# Substitutions in a nanobody against a DUF309 domain-containing protein

Our target was a DUF309 domain-containing protein from a Deltaproteobacteria bacterium.

Target sequence: MAAARFPTGFGAAVRRFNAGEFFEAHEGFEELLDEVEGDDRWNLLVALIQVAVGYHKLTSDHPGAARMLRLGAEKLAAFPPIAWGVAVERLRRRIAEDLAALETGGAVGPWPAGAPPRIELVKGGPAAGAG

Starting nanobody, numbered sequentially along the chain: QVQLVESGGGLVQPGGSLRLSCAASGFTIEFMWMNWYRQVPGQGLEWVTSIRLFGRTKYADSVKGRFTVSRDNPKSTVSLQMNSLKPEDTGVYYCMAKNIFNKGDRHWGQGTQVTVSS

Structure prediction before any mutation:
Amino acid sequence: MAAARFPTGFGAAVRRFNAGEFFEAHEGFEELLDEVEGDDRWNLLVALIQVAVGYHKLTSDHPGAARMLRLGAEKLAAFPPIAWGVAVERLRRRIAEDLAALETGGAVGPWPAGAPPRIELVKGGPAAGAG
Amino acid sequence: QVQLVESGGGLVQPGGSLRLSCAASGFTIEFMWMNWYRQVPGQGLEWVTSIRLFGRTKYADSVKGRFTVSRDNPKSTVSLQMNSLKPEDTGVYYCMAKNIFNKGDRHWGQGTQVTVSS
Repeated sequence: MAAARFPTGFGAAVRRFNAGEFFEAHEGFEELLDEVEGDDRWNLLVALIQVAVGYHKLTSDHPGAARMLRLGAEKLAAFPPIAWGVAVERLRRRIAEDLAALETGGAVGPWPAGAPPRIELVKGGPAAGAG
Repeated sequence: QVQLVESGGGLVQPGGSLRLSCAASGFTIEFMWMNWYRQVPGQGLEWVTSIRLFGRTKYADSVKGRFTVSRDNPKSTVSLQMNSLKPEDTGVYYCMAKNIFNKGDRHWGQGTQVTVSS
């Protein structure tokens, strides 16, 4: 449903993210950038790219994961709690939890504090196709 | 100061090869889409190839199988290996860096001449 507010392929990139395929998810979001030039969807996609890259770095033990996650979360803060069918606030809260765990020396993956991170798409209100 | 400098152009016979280099200074290329464009005589500016953040590549149909782009992020360089060169590949080749995190943030080099002629 939220995929209908973005170009074809957004839902697939979200599904890759939610499956823990963060590298592939970022590639999917990157492919969509040229199709949304000139509006706020660009900034949302960039934020999602940064989040996916951050979690990729985290799960592949690369440096810079926390910095990338913070940059993505900062961009998401400019959006309402639900933006373009994306549950932005829920994602931001999860990123904050993971960053806090990293600061206290806790392992974040495989997700010892809870379920893996998710990009949640809001299906029900507004209904698909509502103007 | 932010700068891109291309090198490696020259004169080569049809069927020959050249390797172009693009060196960035004043910024890192890690989160840049890196691109090659060319200005072919009698035609406008033409996209040739792109290499994305983690190395995924795209090529114009006219160069697929003959050109290979690569990046070395620690050295802040991008290379374009051009094989099986044809007269229609003649032109000025430009490197361009696009920062996808800052909309509109693009950096162009000054170009390097490639001439393919008998």

The structures were computed rather than measured, so please take every effect on binding as a prediction.

## F to L at position 31, W to I at 33, L to S at 53, R to M at 56

These substitutions in CDR1 and CDR2 were a large predicted loss for binding. In the starting design, our first reference, binder F31 lay against target V53 and M68. Binder W33 and L53 covered target E30, with W33 also hydrogen-bonding to it and touching L33, while binder R56 grazed target E27 and E31.

The variant could not be placed reliably. Losing aromatic surface and a hydrogen-bond donor may have hurt, but we could not blame any one substitution.

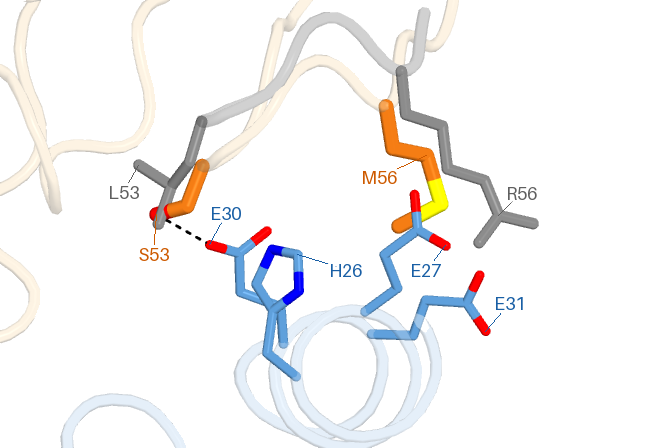
R to M at position 56 and L to S at 53 are shown near target H26, E27, E30 and E31, with old side chains gray, new ones orange and target residues blue. Here and below, any dashes link polar atoms that lie close in one sampled model; only those that persist from model to model count as bonds in the text.

## F to S at position 31, R to T at 52, I to L at 100, F to Y at 101

What this variant, altered in every CDR, did to predicted binding was reduce it sharply. In the reference, binder R52 rested on target E30. In CDR3, F101 met target V46 and Q50, and I100 brushed a nearby hydrophobic patch.

Again no dependable pose emerged. A small, polar serine was plausibly a poor replacement for the binder's F31 ring beside target V53 and M68, though it was not tested alone.

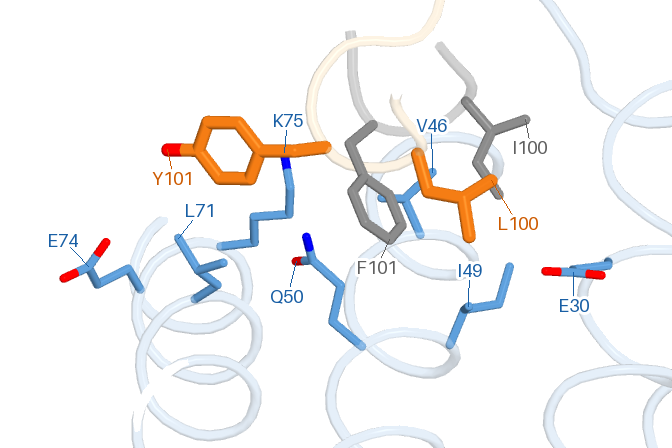
F to Y at position 101 and I to L at 100 are shown with target residues including V46, I49, Q50 and K75.

## M to V at position 32, K to G at 103, D to E at 105, R to K at 106

The expected effect on affinity of these substitutions, one in CDR1 and the rest in CDR3, was beneficial. Binder positions 32, 105 and 106 made no lasting contact before or after. Binder K103 had skimmed target E37, G38 and D39, whereas the glycine lightly met W42.

Elsewhere, binder I100 settled against target W42. Perhaps CDR3 sat better against that ring, although the contacts did not reveal which substitution helped. This variant became the reference.

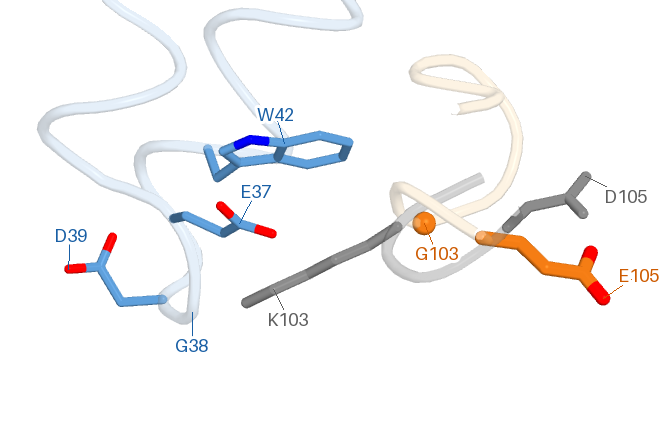
K to G at position 103 and D to E at 105 are shown near target E37, G38, D39 and W42.

## R to W at position 52, F to L at 54, G to K at 104

Once these CDR2 and CDR3 substitutions were made, the binder was predicted to grip the target more loosely than the reference did. Binder W52 still touched target E30. Binder L54 kept the phenylalanine's partners, target F23, H26 and V53, and added H56. Position 104 traded a faint contact with target W42 for one with G38.

But the whole pose shifted. Binder F31 reached target R67, while binder L53, I100 and F101 lost target E30, W42 and V46, respectively. Those lost nonpolar contacts may have outweighed the gains, and we kept the reference.

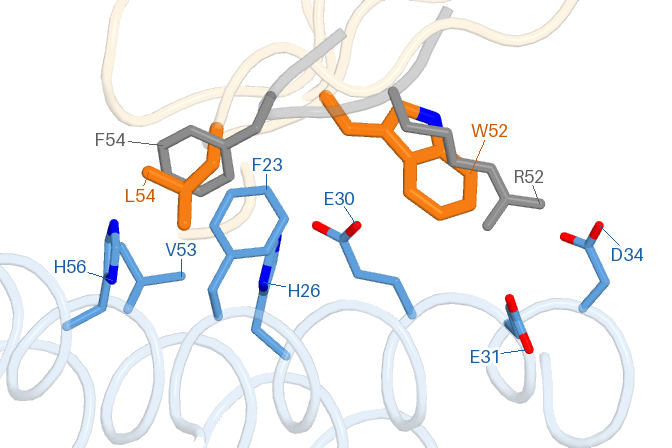
F to L at position 54 and R to W at 52 are shown with target residues including F23, H26, E30, V53 and H56.

## F to I at position 31, R to Y at 56, F to A at 101

Bearing these substitutions, one per CDR, the binder was predicted to bind far less strongly. In the current reference, binder F31 leaned on target K57 and M68, R56 formed a salt bridge with target E31, and F101 covered target V46, I49, Q50 and M68.

The variant had no trustworthy pose. Tyrosine could not supply the positive charge, and alanine offered little surface, so there were several plausible causes.

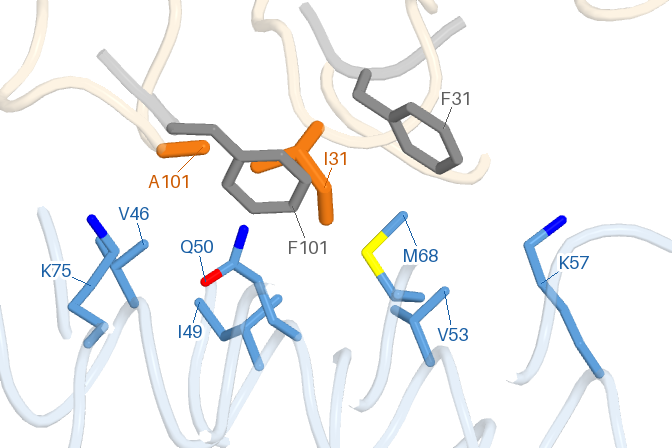
F to A at position 101 and F to I at 31 are shown with target residues including V46, I49, Q50, K57 and M68.

## N to D at position 99, F to N at 101

This CDR3 pair was a predicted gain for binding. Binder position 99 had no persistent target contact either way. At 101, asparagine gave up the ring's packing and hydrogen-bonded to target Q50 and K75, suggesting that this partly polar site could accept a small amide.

Meanwhile, the binder's E30 gained a salt bridge with target R67, its F31 reached target Q50, and its I100 reached target V46. We carried both substitutions into the new reference without knowing their separate contributions.

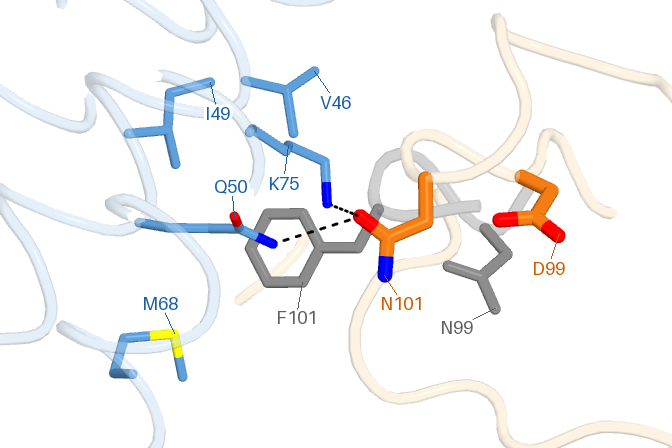
F to N at position 101 and N to D at 99 are shown near target V46, I49, Q50, M68 and K75.

## W to Y at position 33, L to E at 53, R to Y at 56, I to L at 100

What these substitutions across the CDRs did to computed binding was weaken it greatly. In the reference, binder W33 and the backbone of L53 hydrogen-bonded to target E30, and binder R56 paired with target E31. Binder I100 nestled among target L33, W42 and V46.

No convincing pose survived. Adding a glutamate and removing an arginine beside an acidic helical surface could have caused repulsion, though the other substitutions might also have mattered.

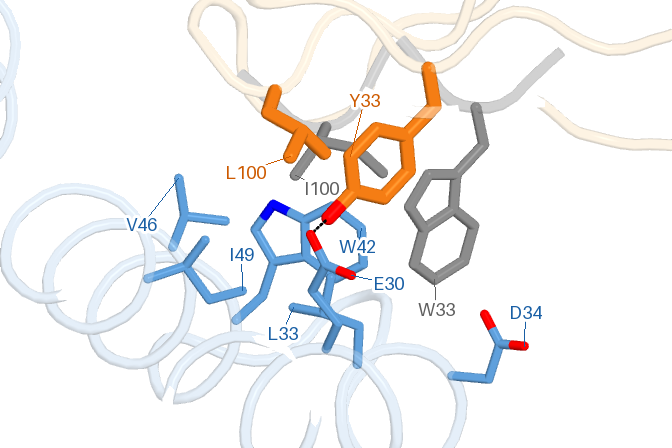
W to Y at position 33 and I to L at 100 are shown near target E30, L33, D34, W42, V46 and I49.

## G to K at position 103, K to R at 106

The predicted effect on affinity of restoring these original CDR3 residues was detrimental. Binder K103 brushed target W42, as the glycine had, and also N43. Binder R106 just reached target E37, where the lysine had made no consistent contact.

Such faint contacts did not explain the loss. It did suggest that G103, K106 or both had contributed to the earlier gain, and both stayed.

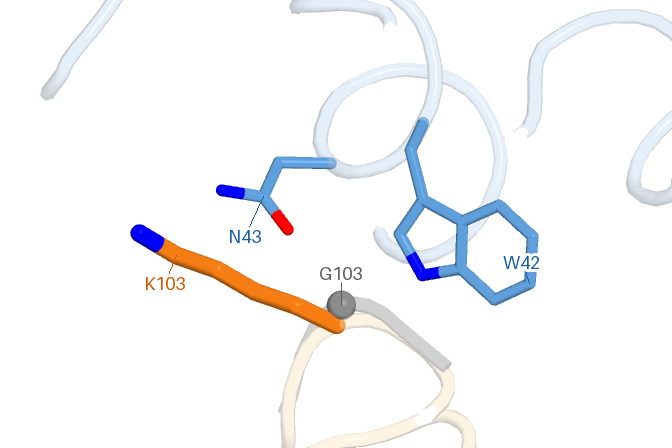
G to K at position 103 is shown beside target W42 and N43.

## F to Y at position 31, R to L at 52, N to F at 101

Once these substitutions were made, one in each CDR, the binder was expected to hold the target more tightly than the reference did. Binder F31 had touched target Q50 and M68; tyrosine kept M68 and both leaned on and hydrogen-bonded to K57. Binder L52 stayed against target E30 but lacked the arginine's salt bridge to D34.

Binder F101 exchanged the asparagine's hydrogen bonds for packing against target I49, Q50 and M68, plus a backbone hydrogen bond to K75. Elsewhere, binder R56 gained a hydrogen bond to the backbone of target E27. Binder E30 lost target R67, and binder I100 lost target V46 and its backbone bond to W42.

This became the reference, though the combined change could not tell us whether phenylalanine itself beat asparagine at 101.

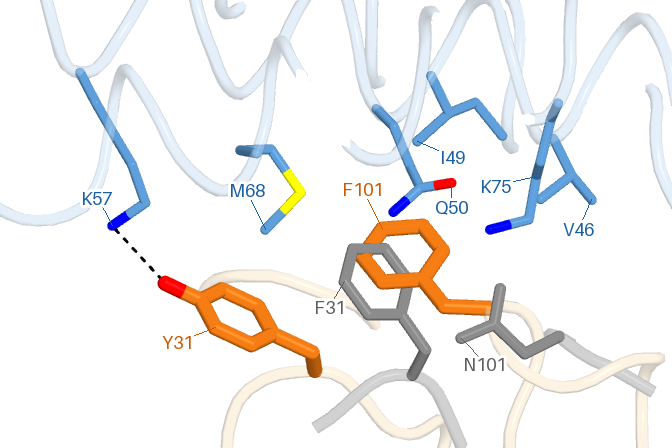
N to F at position 101 and F to Y at 31 are shown near target V46, I49, Q50, K57, M68 and K75.

## L to V at position 52

Bearing L to V at position 52, in CDR2, the binder was predicted to bind more strongly. Both side chains rested on target E30, so the visible differences lay nearby. Binder F54 gained target H56, and binder R56 settled against target E31 while losing its hydrogen bond to the E27 backbone.

The shorter, branched valine may have let its neighbors fit more closely. We carried it forward.

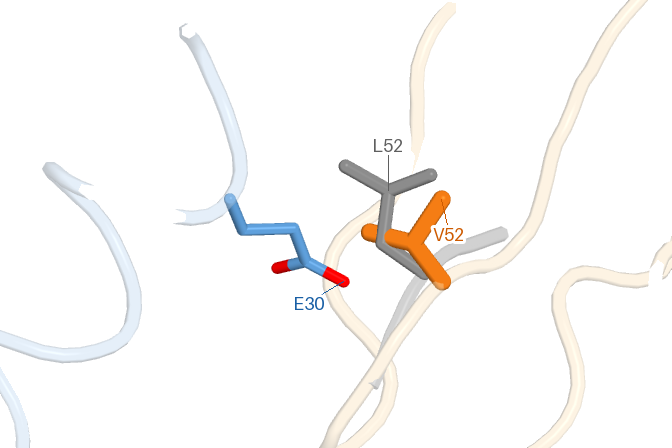
L to V at position 52 is shown beside target E30.

## Y to L at position 31

Y to L at position 31, in CDR1, was a predicted loss for binding. Tyrosine had engaged target K57 and M68, but leucine only grazed M68. Binder F54 also lost target H56, and R56 lost its packing against target E31, although binder K58 gained a salt bridge with target D34.

Leucine had neither the ring's reach nor its hydrogen-bonding hydroxyl, which probably explained the loss. Tyrosine stayed.

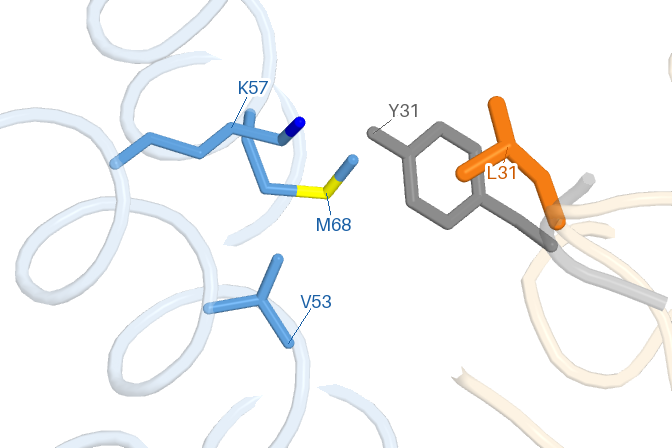
Y to L at position 31 is shown near target V53, K57 and M68.

## R to K at position 56, F to Y at 101

What this CDR2 and CDR3 pair did to modelled binding was reduce it substantially. Binder R56 had lain along target E27 and E31 and formed salt bridges with E30 and E31; lysine kept only the E31 bridge. Binder Y101 retained most of the phenylalanine's contacts but lost target I49.

Binder Y31 also lost target K57, and F54 lost target H56. New contacts from binder K98 to target W42 and binder K106 to target E37 evidently did not compensate. Arginine's broad charged group may have suited the clustered glutamates better, but the added hydroxyl at 101 could also have been responsible.

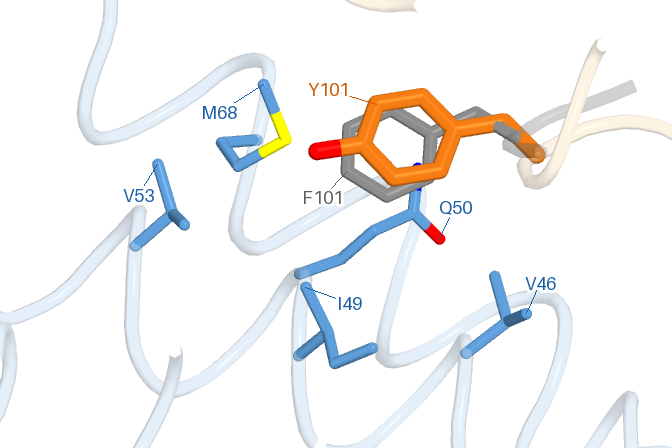
F to Y at position 101 is shown near target V46, I49, Q50, V53 and M68.

## G to F at position 104

The computed effect on affinity of G to F at position 104, in CDR3, was severely detrimental. The glycine had only skimmed target W42, yet replacing it left no credible pose.

We could infer that the loop needed either the room or the backbone freedom that glycine provided. The reference stood.

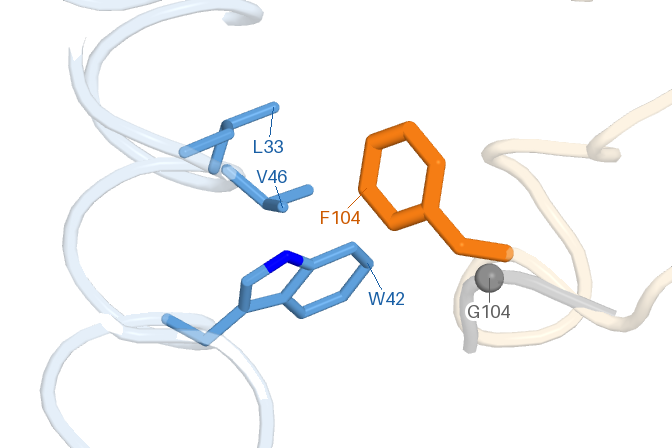
G to F at position 104 is shown near target L33, W42 and V46, with the variant laid onto the reference's pose.

## K to R at position 98

Once K to R at position 98 was made, the binder was predicted to grip the target about as tightly as the reference did. This CDR3 lysine had formed salt bridges with target D34, in a helix, and E37, in a loop. Arginine kept only E37, and binder W33 also lost touch with target D34.

Either positive side chain apparently served here, and we retained lysine.

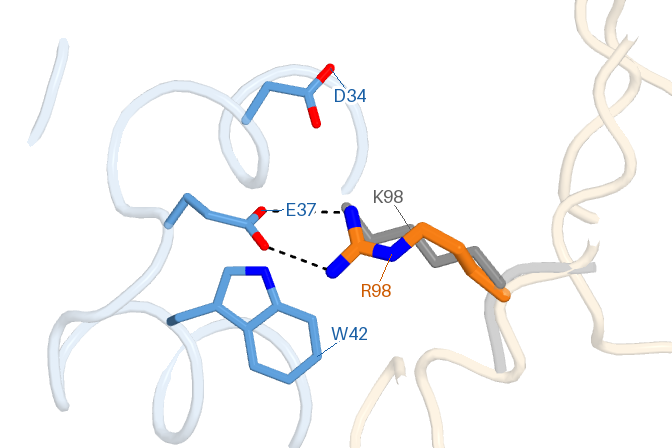
K to R at position 98 is shown near target D34, E37 and W42.

## G to R at position 104

Bearing G to R at position 104, the binder was expected to bind much less strongly. The arginine in CDR3 pressed against target W42, which glycine had only brushed.

That added contact did not explain the loss. As with phenylalanine, the cost may have come from crowding or straining the loop, so glycine stayed.

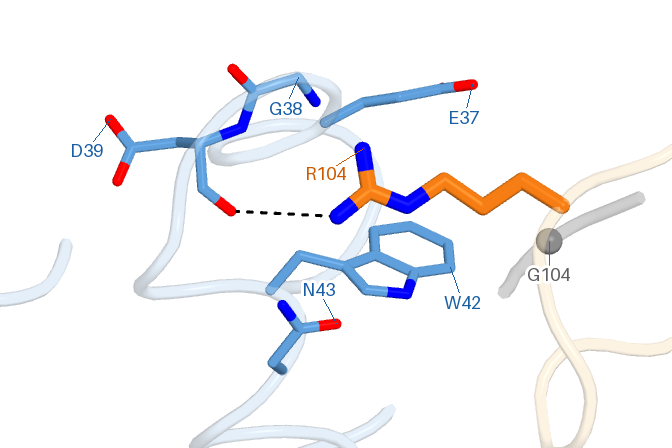
G to R at position 104 is shown near target E37, G38, D39, W42 and N43.

## F to L at position 54, G to A at 104

This pair was a large predicted loss for binding. In CDR2, binder F54 had spanned target F23, H26, V53 and H56, whereas leucine reached only F23 and H26. In CDR3, alanine made firmer contact with target W42 than glycine had, while binder W33 lost target D34.

Both the missing ring and the missing glycine were plausible causes, and this variant could not separate them. The reference was unchanged.

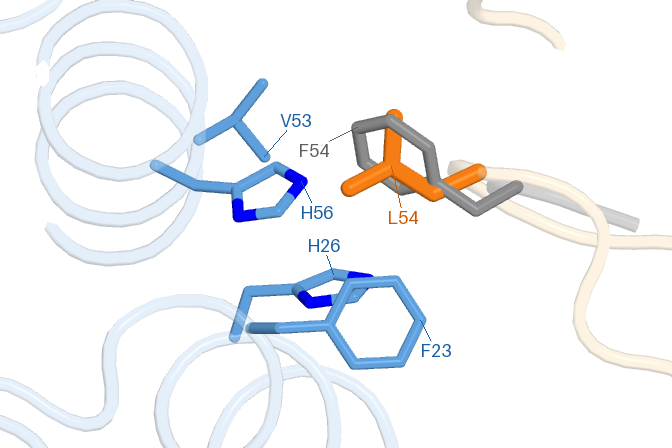
F to L at position 54 is shown near target F23, H26, V53 and H56.

## The resulting design

The best design was the reference established by L to V at position 52. Relative to the start, it carried Y31, V32, V52, D99, G103, E105 and K106, with position 101 back at phenylalanine. It was predicted to bind far better, with a confidently modelled interface.

Final nanobody sequence: QVQLVESGGGLVQPGGSLRLSCAASGFTIEYVWMNWYRQVPGQGLEWVTSIVLFGRTKYADSVKGRFTVSRDNPKSTVSLQMNSLKPEDTGVYYCMAKDIFNGGEKHWGQGTQVTVSS

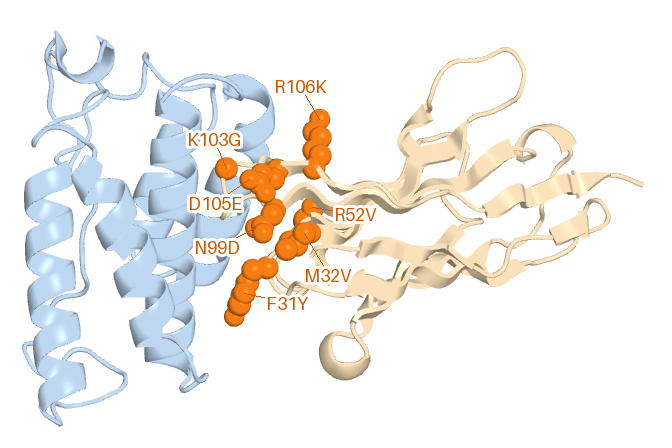
The whole final complex is shown with the target pale blue, the binder pale orange and side chains that differ from the start as orange spheres.

## What this target wanted from a binder

The predictions favored aromatic and aliphatic side chains spread over a largely helical surface. Binder Y31 supplied a ring and a hydrogen bond at target K57, beside M68. Binder F54 covered target F23, H26, V53 and H56, and I100 met target L33 and W42. Binder F101 covered target V46, I49, Q50 and M68, although asparagine also featured there in an improved variant.

Along the target's acidic stretch, the models favored binder W33 and L53 packing against and hydrogen-bonding to target E30, with a compact valine rather than leucine at 52. Positive side chains completed the fit: binder R56 for target E30 and E31, and lysine or arginine at 98 for target E37. Support for W33, L53, F54, R56, I100 and F101 came from contacts and combined substitutions, so their individual importance remained less certain.

Finally, the predictions favored keeping glycine at binder position 104, along with the G103 and K106 pair. They argued against leucine at 31 and, most sharply, against a bulky side chain at 104, even one that made more contact with the target.